Biochemist: The target is a surface antigen domain-containing protein from Burkholderiales: MKRFLTIMVLLGGVATSVQAQSNLRFLQNTPISKFKGADTELLTKALNQALDTGEDGTPVTWKNNDTGSSGSITPSKDPEGRSNCRKALVKNRHQKLYNATEAVFCKANDKWKLVSN

The starting minibinder is: DYIEEKLDELENGDLDVEELEYLIKEIFKALQKKLKELMESGGPSPEEMEELMEQMERFRRIYQRLMKQENQ

This is the structural model for those sequences.
Amino acid sequence: MKRFLTIMVLLGGVATSVQAQSNLRFLQNTPISKFKGADTELLTKALNQALDTGEDGTPVTWKNNDTGSSGSITPSKDPEGRSNCRKALVKNRHQKLYNATEAVFCKANDKWKLVSN
Amino acid sequence: DYIEEKLDELENGDLDVEELEYLIKEIFKALQKKLKELMESGGPSPEEMEELMEQMERFRRIYQRLMKQENQ
Repeated sequence: MKRFLTIMVLLGGVATSVQAQSNLRFLQNTPISKFKGADTELLTKALNQALDTGEDGTPVTWKNNDTGSSGSITPSKDPEGRSNCRKALVKNRHQKLYNATEAVFCKANDKWKLVSN
Repeated sequence: DYIEEKLDELENGDLDVEELEYLIKEIFKALQKKLKELMESGGPSPEEMEELMEQMERFRRIYQRLMKQENQ
């Protein structure tokens, strides 16, 4: 019984805090949330390819016309200069939904591992 | 709680590319399912809705920290 008014807001009401609206929009509109298994396979293959052999600044693209999903990965140098690491700019699209994010991966034991910064 | 376990794995795990993408999708699916079920149950309790909001907030914060928004 902590916040009865807050509860009514989660149904898309105007009393929703800015934070709760942002969380709902994130949950509902992030393209990867719409990806099917085949899309995720294409994404992970393209991401590994970009990190393994991609030229800095050159996107590796993928597309699945069956689902309306697509994306690209553009590798670049690690901002902290670590020799076994690369930054990936990941652009994802599902139909009209789009986002772009960056993450850093470092190679350990022949696998690219996510690094939190 | 399944969602909390997966959020812990995302926040603290040593994840390769495949594990990362799978885990992100699993958390999205679990939160979307929880939201749908609460909407269909004739209205959630205050406690259930607060928990969902906190889990969504935690997920968004972890995701945005790990997968930094690109400034255009």

Structural biologist: All structures and binding effects here are computed predictions, not experimental findings.

Biochemist: What happens to binding with P46F in the binder?

Structural biologist: Predicted binding falls sharply, with no reliable pose. P46, in helix 3, has no steady target contact, so the contacts don't explain this.

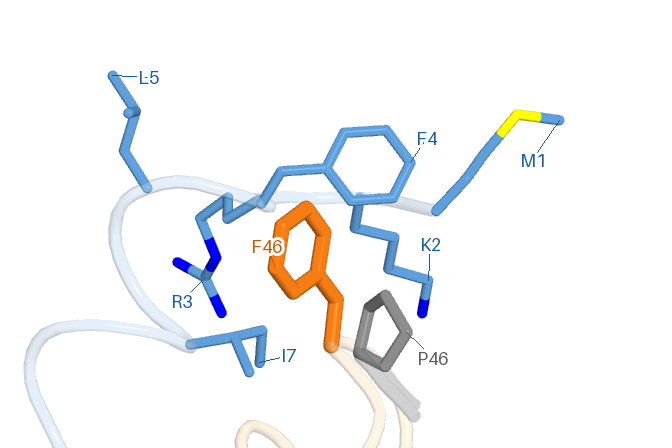
P46F overlaid on the earlier pose near target F4 and L5, with old side chains gray, new ones orange and target residues blue. Each close-up shows one of several predicted models, with close polar atoms joined by dashes; the text counts only contacts that most of the models share.

Biochemist: Does D16E/E18G/L35G/E57R weaken or strengthen binding?

Structural biologist: It greatly weakens predicted binding, leaving the placement uncertain. In the template, D16 forms a salt bridge with target K111, E18 hydrogen-bonds to target N48, and E57 to target Q19 and N23. The glycines might also destabilize helix 2.

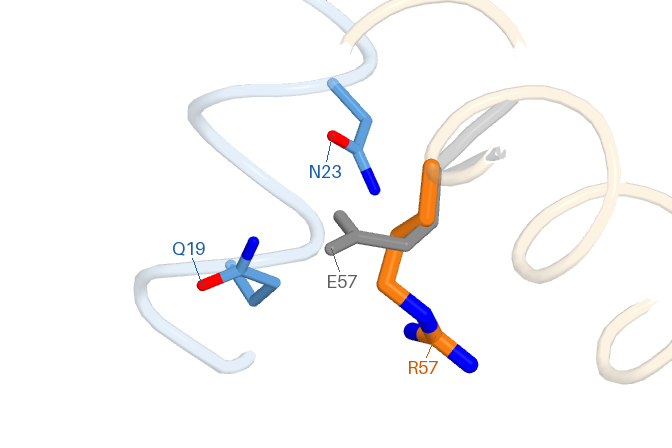
E57R overlaid on the earlier pose, with target Q19 and N23.

Biochemist: Is D16E/F28M/P46A/F59M worth pursuing?

Structural biologist: No, it is predicted to bind far worse, without a dependable pose. Binder F28 lies against target F26, L27, T30, I32 and S33, and binder F59 against F26. Flexible methionines may replace those rings poorly, though no mutation is isolated.

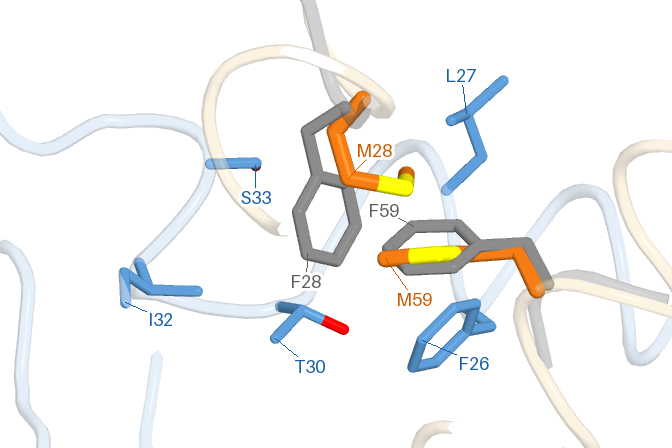
F28M and F59M overlaid on the earlier pose, with target F26, L27 and I32.

Biochemist: Is the E70W version a better binder than the template?

Structural biologist: No, it is modelled as much poorer, with no convincing pose. E70, in the binder's tail, rests on target L89, A100 and E102. Tryptophan removes a like charge beside E102, but may be too bulky.

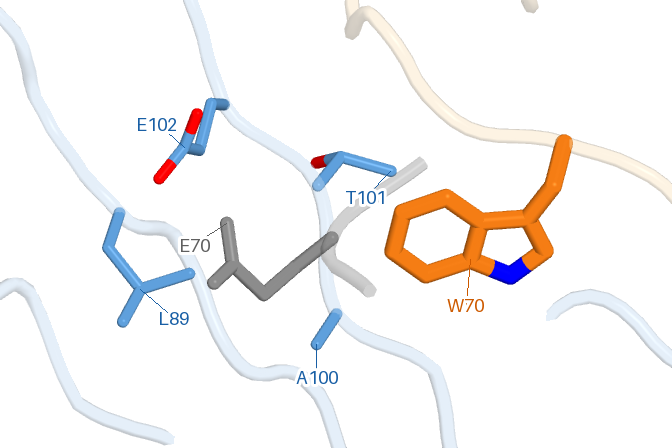
E70W overlaid on the earlier pose, with target L89, A100 and E102.

Biochemist: What if we go with D14Y/L31F/Q32G/E57I?

Structural biologist: Predicted binding gets much weaker, and the binder sits differently. D14's salt bridge to target K113 disappears, as do the contacts of binder L31 and Q32 with target L27. Position 57 leaves target Q19 and N23 for I32 and F35.

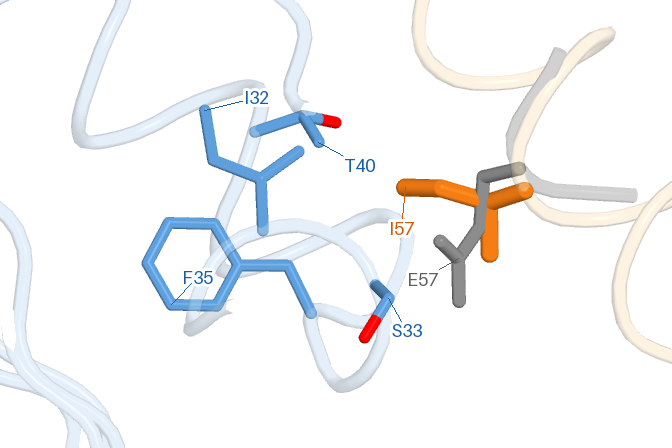
E57I with the old binder overlaid on the new pose, near target I32 and F35.

Biochemist: Does D14W strengthen or weaken binding?

Structural biologist: It weakens it greatly in the prediction, and no clear pose emerges. Tryptophan cannot keep this loop's salt bridge to target K113, which suggests the charge matters, although added bulk could also hurt.

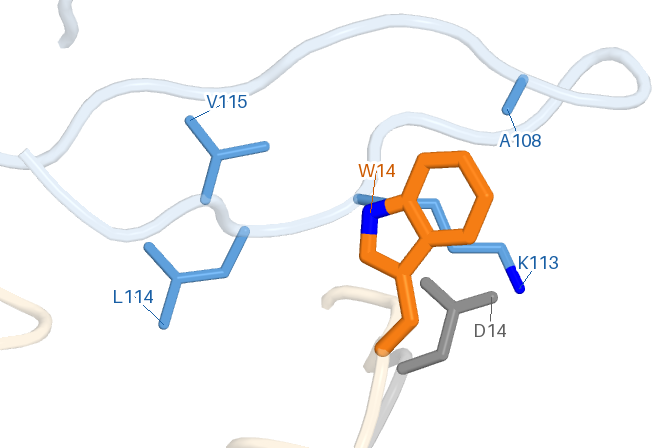
D14W with target K113 and L114.

Biochemist: Is L15A worth taking further?

Structural biologist: No, expected binding is far worse, and the pose is unresolved. Binder L15 bonds to target L114 backbone to backbone, which alanine could also do. Perhaps leucine supports the loop's shape.

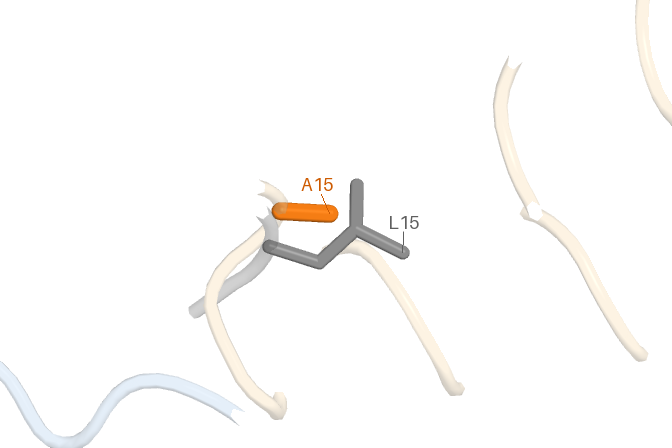
L15A overlaid on the earlier pose, with no target residue close enough to draw.

Biochemist: Does E21F make a better binder than the template?

Structural biologist: Yes, it is predicted to bind better and becomes the template. E21, on helix 2, lies against target L43 and T44. Phenylalanine keeps those and reaches I32 and L47, a hydrophobic patch that probably suits a ring better than a charge.

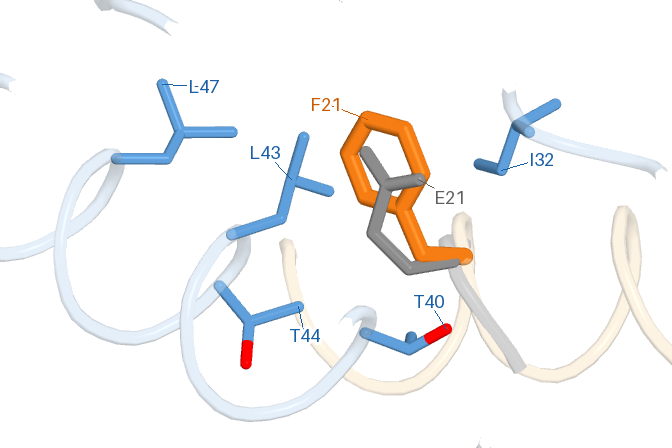
E21F with target I32, L43, T44 and L47.

Biochemist: What does E70H do to binding?

Structural biologist: Little; the prediction is roughly unchanged, so the template stays. Histidine keeps the contacts with target L89 and A100 and adds a hydrogen bond to target E102, without evident benefit.

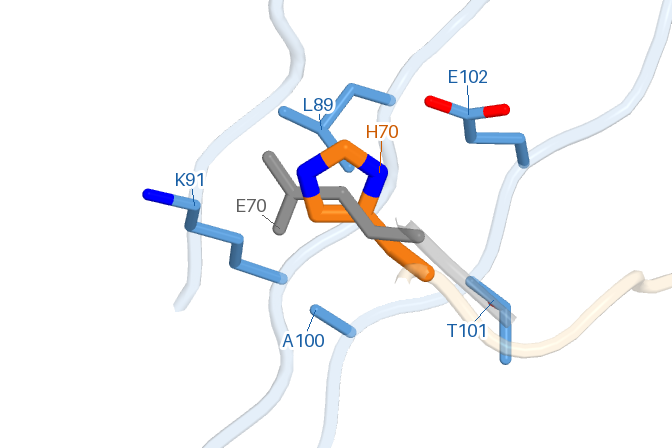
E70H with target L89, A100 and E102.

Biochemist: Is binding weaker or stronger with F28L/L35M/M56I/R65W?

Structural biologist: Far weaker, as modelled. Leucine at binder 28 loses target F26, L27 and T30, and I56 loses target L24. M35 gains packing on target L24 and L27, and W65 on S116. Shrinking F28 is a plausible cause, but unproven.

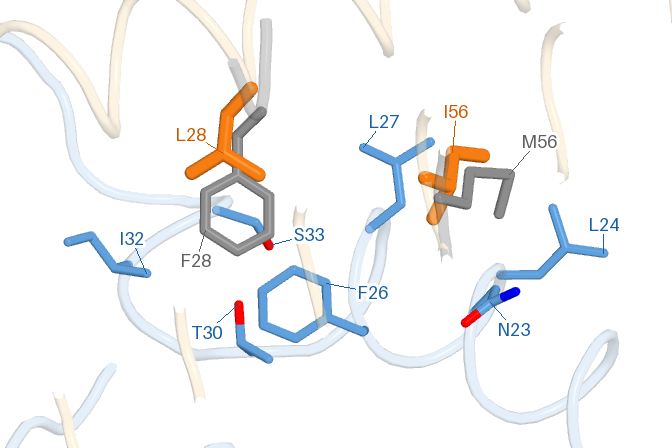
F28L and M56I with target L24, F26, L27 and T30.

Biochemist: Is Q32I worth pursuing?

Structural biologist: Not for predicted binding, which holds steady. Isoleucine still touches target L27 but loses glutamine's hydrogen bond to its backbone, so that bond seems dispensable.

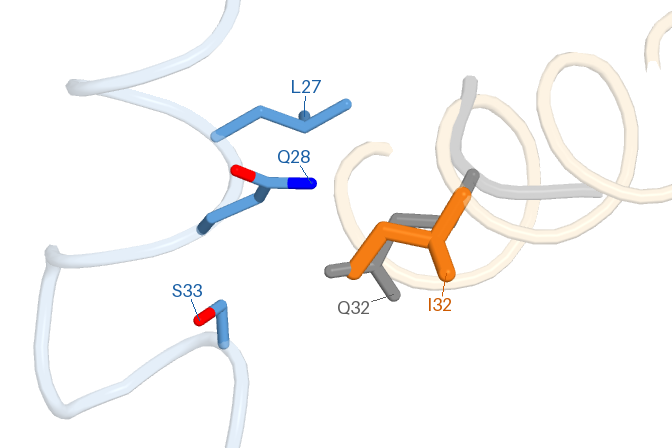
Q32I with target L27 and S33.

Biochemist: Would V17F/F21I/F28L/E70M outdo the template?

Structural biologist: No, it is computed to bind far worse. Binder F17 trades target N48 for L43, I21 loses target T44 and L47, and L28 loses target F26, T30 and I32. M70 slips off target L89. Poorer hydrophobic packing along helix 2 may be responsible.

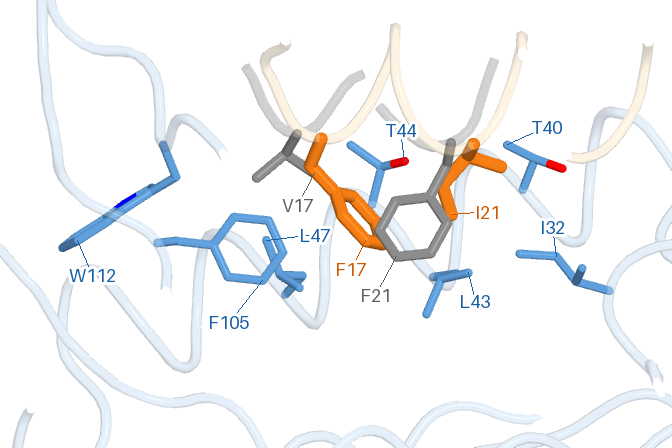
V17F and F21I with target I32, L43, T44 and L47.

Biochemist: What happens with V17T?

Structural biologist: Predicted binding stays about level. Threonine, shaped like valine, keeps target L47, F105 and the backbone bond to W112. It hydrogen-bonds to target N48 while binder E18 stops doing so, possibly an even exchange.

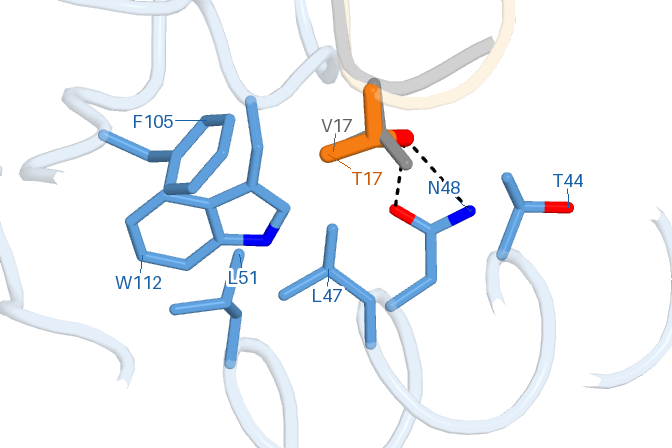
V17T with target L47, N48, F105 and W112.

Biochemist: Does K25V/K29H/M67L/E70H weaken or strengthen binding?

Structural biologist: It strengthens predicted binding, and this becomes the template. V25 gives up lysine's hydrogen bonds but keeps touching target I32. Position 29, previously without steady contact, now bonds to the backbone of target S33 and F35. Binder Y22 gains target T40 and E41, L67 keeps only target T101, and H70 bonds to target E102. E70H alone was neutral, so the other mutations probably contribute.

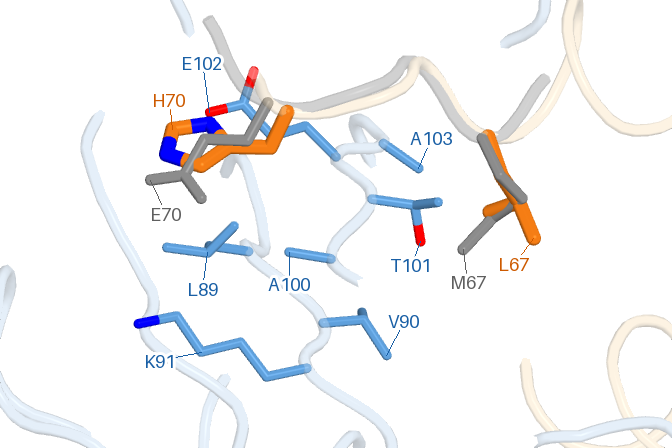
E70H and M67L with target L89, T101 and E102.

Biochemist: Is Y22I/F28Q/L66V/L67A worth keeping?

Structural biologist: No, modelled binding is much worse. Binder I22 loses target T40 and E41. Q28 in the binder bonds to the backbone of target F26 and L27 but leaves T30 and I32, perhaps a poor substitute for aromatic packing. V66 and A67 still touch target L114 and T101, respectively.

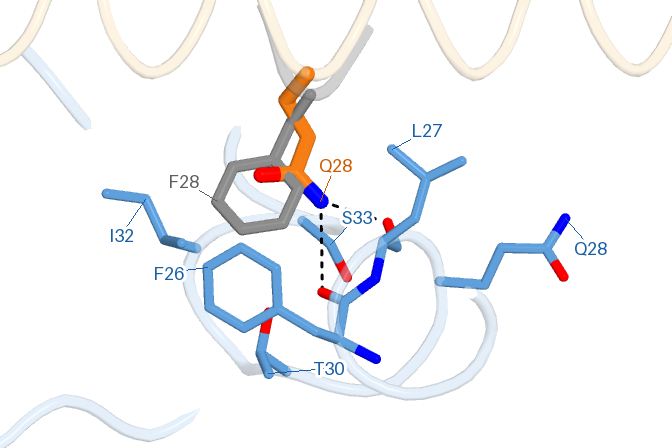
F28Q with target F26, L27, T30 and I32.

Biochemist: Is R65Q a better binder than the template?

Structural biologist: No, they are predicted to be on par. R65, on helix 3, only grazes target S116, and glutamine makes no steady contact, so little is lost.

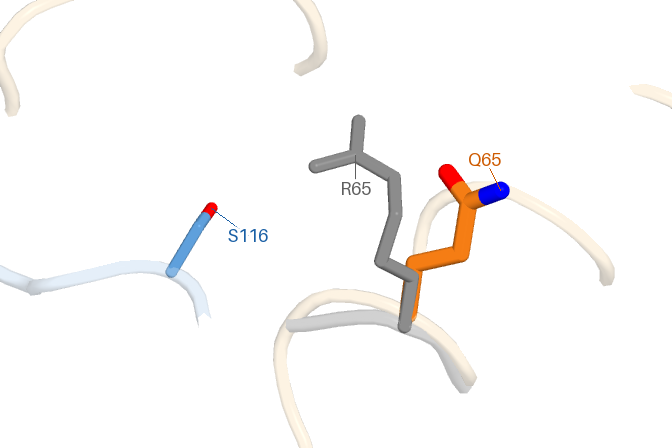
R65Q with target S116.

Biochemist: What becomes of binding with D16T/Y22F/M56A/H70P?

Structural biologist: It is expected to stay about the same. Binder T16 loses the salt bridge to target K111, F22 the hydrogen bond to target E41, and P70 those to target A100 and E102. A56 loses target L24. Each keeps some packing, which may suffice. The template stands.

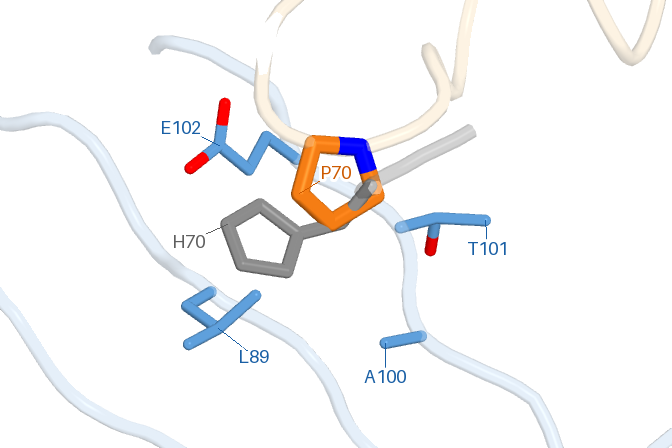
H70P with target L89, A100 and E102.

Biochemist: Does L15T/R60V/Y63V/L67H strengthen or weaken binding?

Structural biologist: It weakens predicted binding greatly. On helix 3, V60 loses arginine's hydrogen bond to target N23, and V63 loses tyrosine's contact with target F26. T15 keeps its backbone bond, while H67 moves from target T101 to E102. The blame can't be divided.

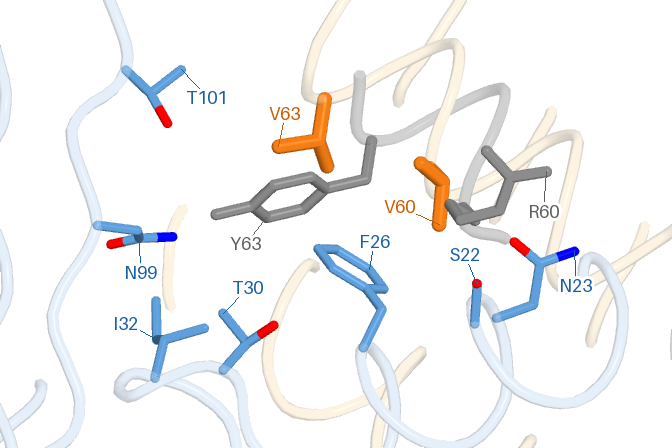
R60V and Y63V with target N23, F26 and T101.

Biochemist: Which design comes out best overall?

Structural biologist: The one carrying E21F/K25V/K29H/M67L/E70H, predicted to bind far better than the start: DYIEEKLDELENGDLDVEELFYLIVEIFHALQKKLKELMESGGPSPEEMEELMEQMERFRRIYQRLLKQHNQ

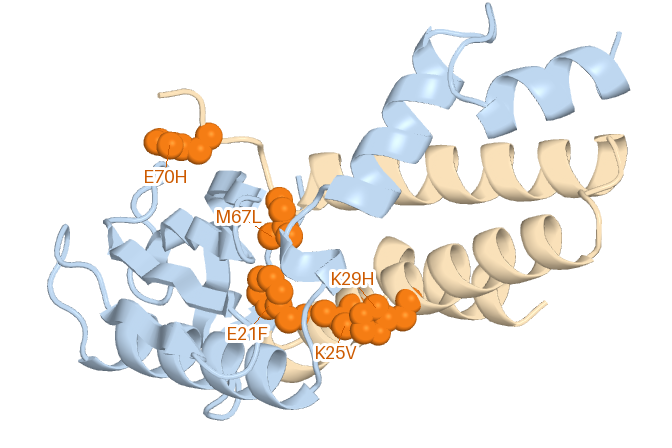
The final complex, target pale blue and binder pale orange, with side chains that differ from the start as orange spheres.

Biochemist: What does this target want from a binder?

Structural biologist: The predictions favor hydrophobic packing along helix 2: phenylalanine at 21 against target I32, L43 and L47, and a compact valine or threonine at 17 beside target L47 and F105. They also favor keeping binder F28, F59 and Y63 around target F26, and R60 by target N23, although those only change in combinations.

At the edges, they favor binder D14 opposite target K113, leucine at 15, and backbone bonds to the target's strands. The V25, H29, L67 and H70 group helps as a set. Binder positions 32 and 65 tolerate the substitutions tried.

Avoid tryptophan at 14 or 70, alanine at 15 and phenylalanine at 46, and be wary of replacing F28, since every variant that does so is predicted to bind far worse.